# Design review: a minibinder for ORC1-type DNA replication protein 3

The target is ORC1-type DNA replication protein 3 from Halobacterium salinarum.

Target sequence: MVKGTPLSGKSLLFALTRLDRNNPEKEWFRTSEIHEVYQTVARDVEVEPKGYNRALELLNKHVTTGVLESKKKERGDQGKFRSYSLQGDVESTRTGLINSTPELQTLMGW

Starting binder sequence: MTPEEQIKALEEIIKEHWNALSAAEAISTELEAKDELSRVERETLDEANGIEFDLDKRIGAVEDLIDRLEAEQAQ

Folding the sequences together gives this model.
Amino acid sequence: MVKGTPLSGKSLLFALTRLDRNNPEKEWFRTSEIHEVYQTVARDVEVEPKGYNRALELLNKHVTTGVLESKKKERGDQGKFRSYSLQGDVESTRTGLINSTPELQTLMGW
Amino acid sequence: MTPEEQIKALEEIIKEHWNALSAAEAISTELEAKDELSRVERETLDEANGIEFDLDKRIGAVEDLIDRLEAEQAQ
Repeated sequence: MVKGTPLSGKSLLFALTRLDRNNPEKEWFRTSEIHEVYQTVARDVEVEPKGYNRALELLNKHVTTGVLESKKKERGDQGKFRSYSLQGDVESTRTGLINSTPELQTLMGW
Repeated sequence: MTPEEQIKALEEIIKEHWNALSAAEAISTELEAKDELSRVERETLDEANGIEFDLDKRIGAVEDLIDRLEAEQAQ
């Protein structure tokens, strides 16, 4: 019972792993930061990037499965969860995505 | 203006940005629910998504500024 496109969700997660690898002192990344890298991933695997709401849904599915953790800043009652952190090891997550997702294998050198 | 007053003002700016982001989300959510979009509707959806991403970035930048101001107060 899987909803949404698996490739887009995997592409968003792959984008986060690259962002995390390139920013080793940063643990939390906003939806917009992840999406910026994801646009490049989507183009490279020849899929149309999802919009803001769909990307948020896909990232939140990864939170539900325990792959990601989400938070909002404690600055009042505002906002939905908009920042994400990878729960596991970056390299293990990246390797798993590449090995299980043929479309992402062209990105092994990222 | 005191640093505490500056931080409060920036928090109000964040609240307004969240409100605008929510309004854009209402538009994009409605359009994304349709089976077919006209050319104008596709353009509107694209603009709403652009606004959502821009506001998300702006909120993040302001939050980072508040964090730096709070860190300076603790020194």

All structures and effects here come from computing and comparing predicted complexes, not from measurement.

## Around target Tyr52 and Gln78

Step 1 mutates binder glutamate 52 to phenylalanine, which our calculations indicate disfavors complex formation. The glutamate rests against target Tyr52. An aromatic ring could in principle do likewise, but the variant cannot be placed reliably, leaving the cause unclear. The starting design stays.

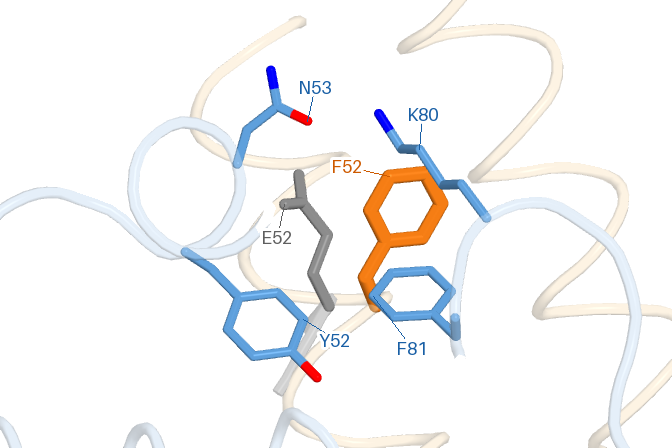
Binder glutamate 52 to phenylalanine near target Tyr52 and Asn53, with the old side chain gray, the new one orange and target residues blue. Throughout, dashed lines are the polar contacts of just the one model drawn; the description keeps to bonds found in a majority of the models.

In step 2, mutating binder glutamate 25 to histidine is predicted to be detrimental to binding. Glutamate lies against target Tyr52 and forms salt bridges with Lys80 and Arg82, which a mostly neutral histidine probably cannot keep. The variant has no dependable bound structure and is dropped.

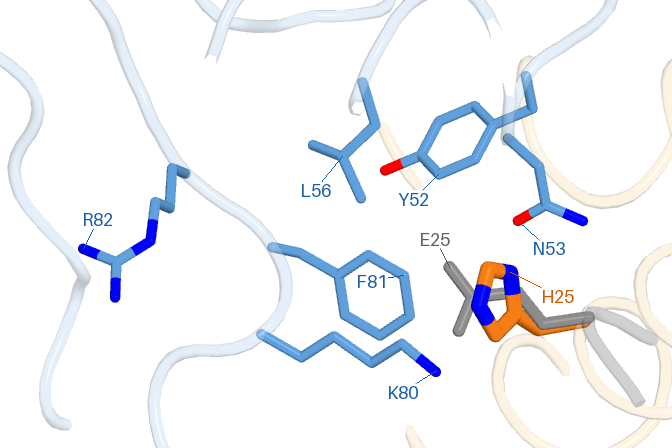
Binder glutamate 25 to histidine near target Tyr52, Lys80 and Arg82.

Step 3 changes binder lysine 15 to tyrosine, and the variant is expected to bind far more strongly. Lysine only grazes target Gln78, whereas tyrosine settles against it, perhaps because a flat ring offers more surface. Elsewhere, binder Glu32 gains a salt bridge to target Arg54, and binder Glu25 loses its bridge to Lys80. This becomes the best design so far.

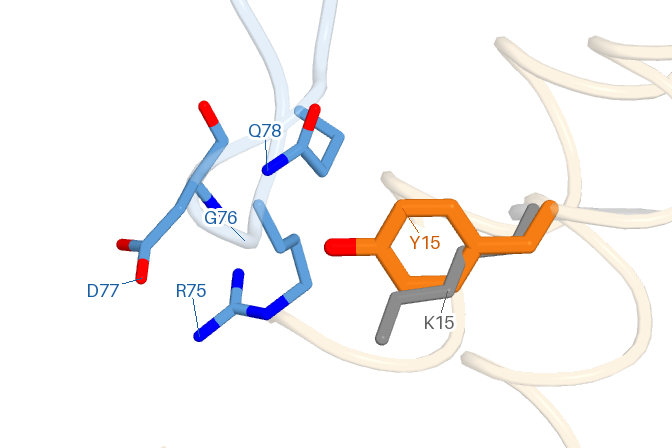
Binder lysine 15 to tyrosine beside the target loop from Arg75 to Gln78.

With binder glutamate 25 to glutamine in step 4, predicted affinity decreases. Glutamate now only brushes target Asn53 and Leu56, while glutamine meets Tyr52 and Phe81 and hydrogen-bonds to Asn53. Losses elsewhere, including the bridge from binder Glu32 to target Arg54, may outweigh these gains. Glutamate stays.

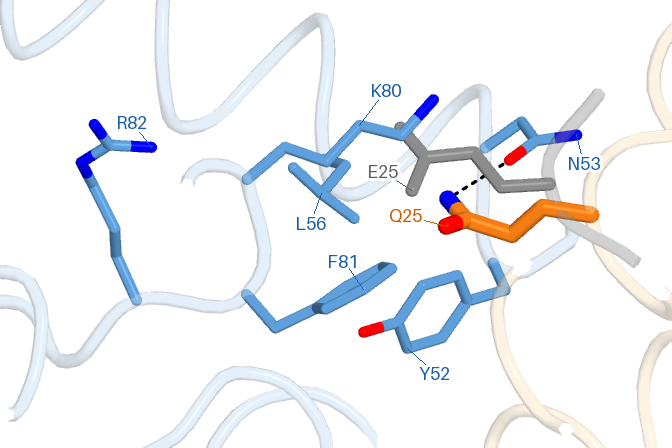
Binder glutamate 25 to glutamine near target Tyr52, Asn53 and Phe81.

Step 5, binder leucine 21 to phenylalanine, seems to hurt modelled binding badly. Leucine has no consistent partner, and the ring reaches target Tyr52. However, binder Trp18 shifts off target Lys80 and binder Glu32 loses target Arg54, suggesting a costly rearrangement in this sequence context. The variant is set aside.

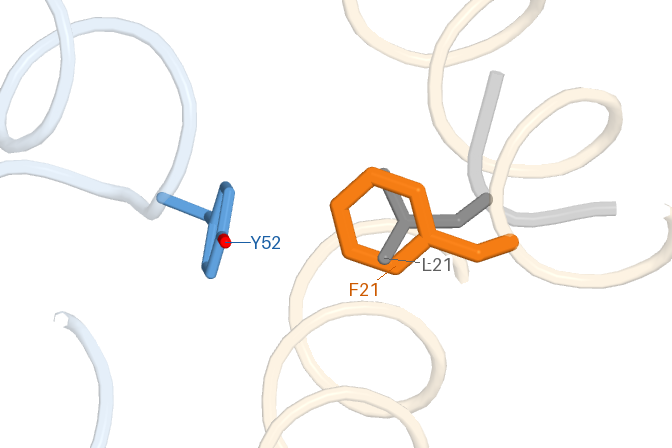
Binder leucine 21 to phenylalanine beside target Tyr52.

## Along the binder's second helix

Step 6 mutates binder valine 62 to asparagine, and the prediction is, in short, far worse. Valine makes no lasting target contact and the variant has no reliable placement, so contacts offer no explanation. Asparagine, polar and a poor helix former, may unsettle the binder's own fold. Valine stays.

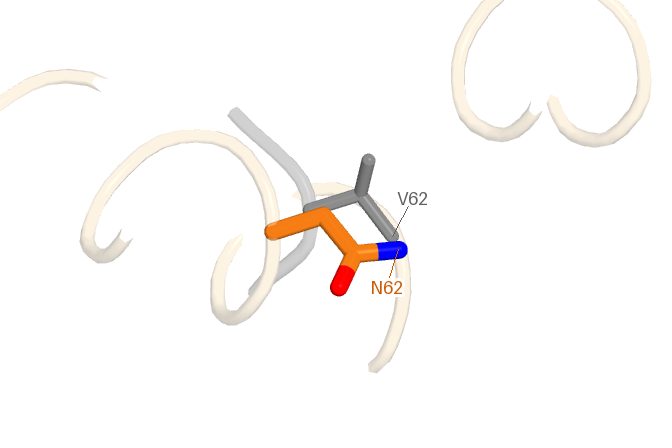
Binder valine 62 to asparagine, with no target residue close enough to draw.

Step 7 changes binder glycine 60 to glutamine, which the calculations indicate strongly disfavors the complex. Glycine scarcely reaches target Arg30, while glutamine presses against Arg30 and Glu33 and hydrogen-bonds to the latter. Contacts with target His35, Asn53 and Arg54 are lost elsewhere, so the added bulk may shift the binder. Glycine is kept.

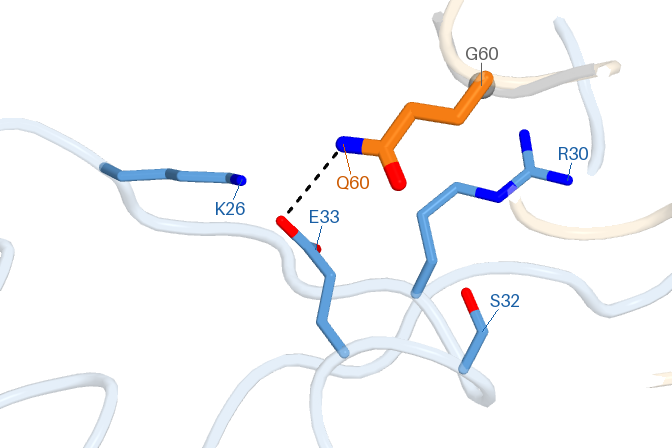
Binder glycine 60 to glutamine near target Arg30 and Glu33.

Step 8 combines binder threonine 29 to histidine, glutamate 52 to tryptophan and phenylalanine 53 to tyrosine. As far as predicted binding goes, the set is highly detrimental. Beforehand, the threonine hydrogen-bonds to target Asn53, the glutamate touches Tyr52, and the phenylalanine nestles among Ser32, His35, Glu36 and Tyr52. Larger side chains may crowd this surface, but no trustworthy complex emerges and no single mutation can be blamed. None is kept.

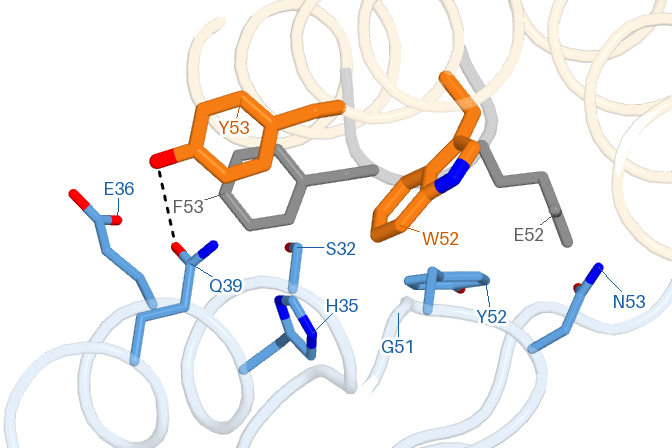
Binder phenylalanine 53 to tyrosine and glutamate 52 to tryptophan near target Ser32, His35, Glu36 and Tyr52.

## Target Asn53 and the loop around Arg75

The step 9 variant, binder serine 28 to alanine, is predicted to bind more strongly. Alanine gives up serine's hydrogen bond to target Asn53 but still lies against it, and binder Glu32 and Glu52 gain contacts with that asparagine. Alanine's preference for helices may also help. This is now the best design so far.

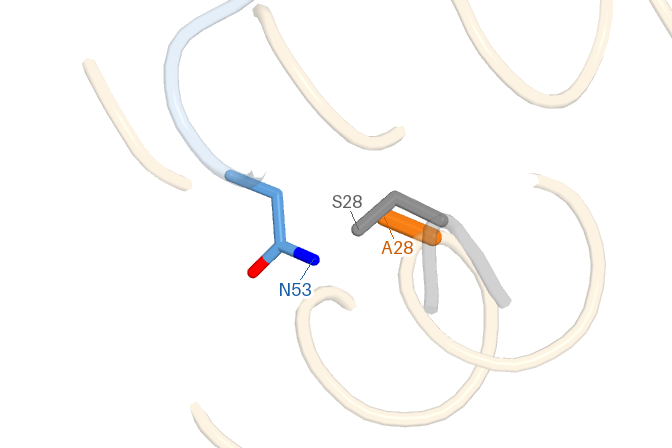
Binder serine 28 to alanine beside target Asn53.

As a result of step 10, binder tryptophan 18 to arginine, computed affinity decreases slightly. Tryptophan leans on target Glu74 and Arg82, whereas arginine hydrogen-bonds to the backbone of Arg75 and Asp77. Binder Asp56 also loses its salt bridge and backbone hydrogen bond to target Arg30, which may account for the dip. Tryptophan stays.

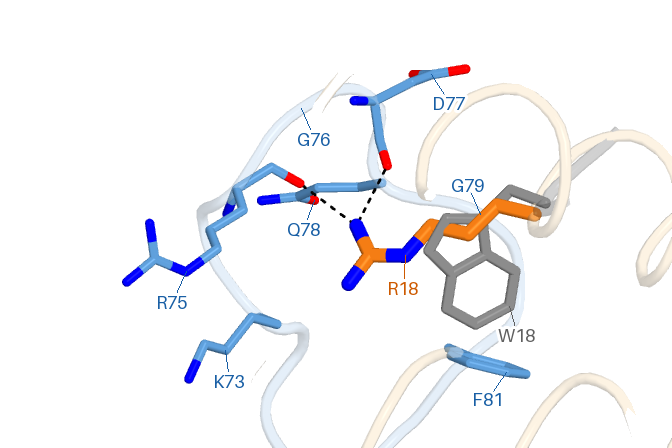
Binder tryptophan 18 to arginine near target Arg75 and Asp77.

Step 11, binder threonine 29 to glutamine, seems about neutral for modelled binding. Threonine's hydrogen bond to target Asn53 gives way to glancing contact with Asn53 and Lys80, suggesting that this bond is dispensable. The best design so far is unchanged.

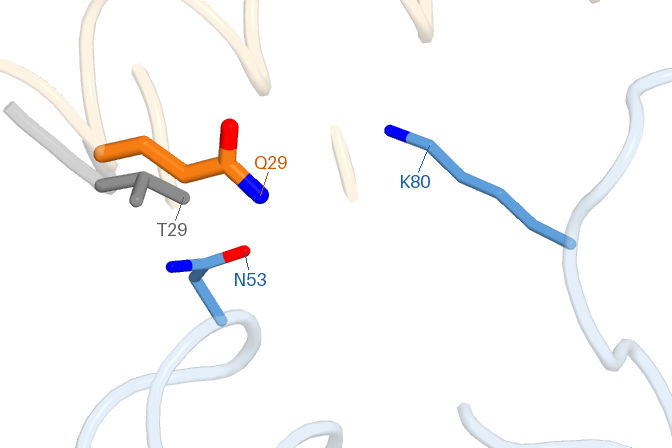
Binder threonine 29 to glutamine near target Asn53 and Lys80.

Step 12 combines binder glutamate 25 to histidine, asparagine 49 to glutamine and glutamate 63 to alanine. Summed up briefly, the prediction is much worse. Binder Glu25 and Glu63 pair with target Lys80 and Arg30 respectively, and binder Asn49 hydrogen-bonds to the backbone of target Asn53. Removing acids from this basic surface plausibly hurts, though the effects cannot be separated. The variant finds no convincing bound position and is dropped.

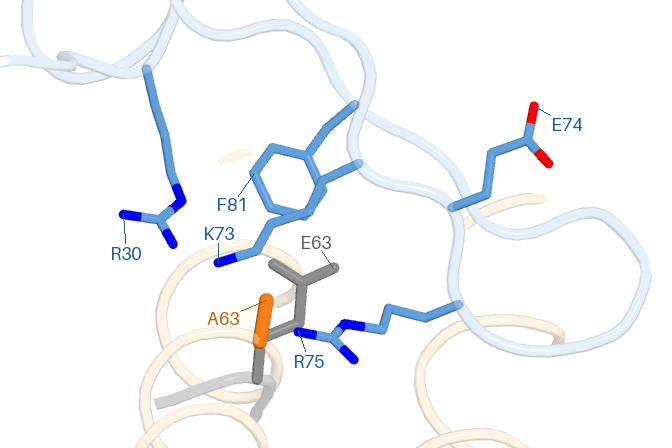
Binder glutamate 63 to alanine near target Arg30, Glu74 and Arg75.

For step 13, binder tryptophan 18 to asparagine, our calculations indicate little effect on complex formation. In place of the ring's contacts with target Glu74 and Arg82, asparagine hydrogen-bonds to the Gly76 backbone and touches Gln78 and Phe81. The exchange appears roughly even, and tryptophan is retained.

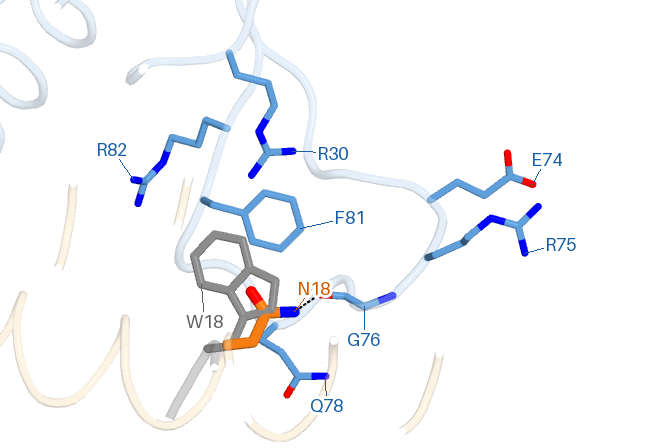
Binder tryptophan 18 to asparagine near target Gly76, Gln78 and Phe81.

Step 14 mutates binder glutamate 11 to isoleucine, tyrosine 15 to lysine and leucine 21 to phenylalanine. For predicted binding, the combination is slightly beneficial. Isoleucine keeps glutamate's contact with target Arg75 without the salt bridge, lysine only skims Gln78 where tyrosine rested, and phenylalanine reaches Tyr52 where leucine had no steady partner. Binder Asp56 also gains a hydrogen bond to target Tyr52. Since Phe21 alone fares badly in step 5 and Lys15 trails tyrosine in step 3, context appears to matter. All three mutations enter the best design so far, with none individually credited.

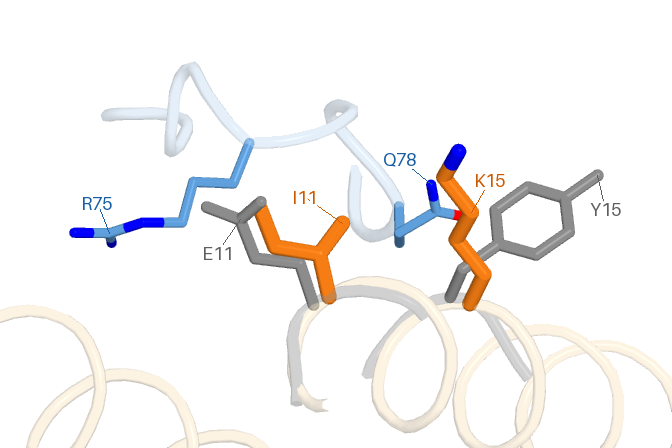
Binder glutamate 11 to isoleucine and tyrosine 15 to lysine near target Arg75 and Gln78.

Step 15 changes binder tryptophan 18 to threonine, isoleucine 66 to glutamine and glutamate 70 to glutamine, and the variant is expected to bind less strongly. Threonine hydrogen-bonds to target Asp77, replacing tryptophan's contact with Gln78. Neither glutamine holds target Arg75, against which the isoleucine packed and with which the glutamate paired. That loss may contribute, but it is not isolated. The set is rejected.

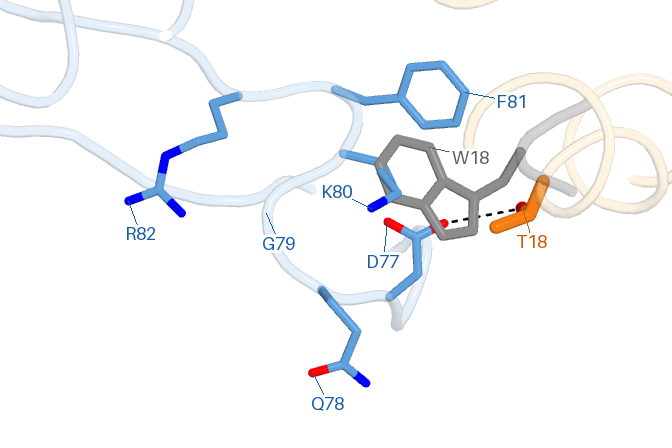
Binder tryptophan 18 to threonine near target Asp77 and Gln78.

## The interface as a whole

The best design overall comes from step 14 and is predicted to bind far better than the start, from which it differs by Ile11, Phe21 and Ala28.

Final binder sequence: MTPEEQIKALIEIIKEHWNAFSAAEAIATELEAKDELSRVERETLDEANGIEFDLDKRIGAVEDLIDRLEAEQAQ

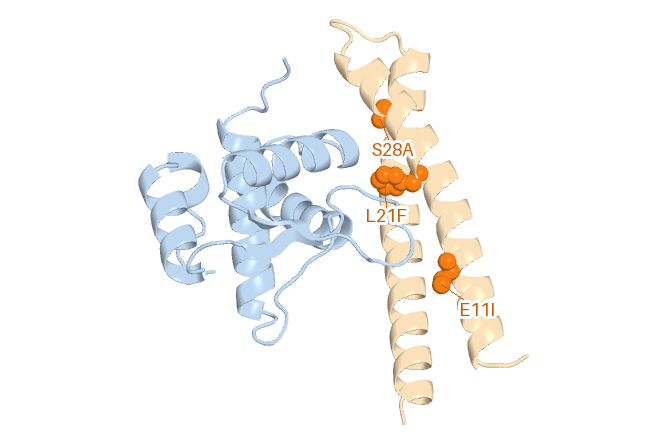
The final complex, with the target pale blue, the binder pale orange and side chains that differ from the start as orange spheres.

The predictions favor an acidic second helix facing the target's basic residues. Binder Asp56 and Glu63 pair with target Arg30, binder Asp67 with target Lys73 and Arg75, and binder Glu70 with target Arg75. Binder Lys57 supplies the opposite charge for target Glu36, while binder Ile11 and Ile66 give target Arg75 a nonpolar surface.

Around target Tyr52, the favored design places binder Phe21, Glu52, Phe53 and Asp56, though Phe21 depends on context. Target Asn53 is met by a small alanine at binder position 28 and hydrogen bonds from positions 29, 32 and 49. Binder positions 18 and 29 tolerate asparagine and glutamine respectively.

Within the binder, the predictions argue against histidine or glutamine in place of Glu25, an aromatic ring at position 52, glutamine's bulk at Gly60, asparagine at Val62, and combinations that strip acids from the second helix.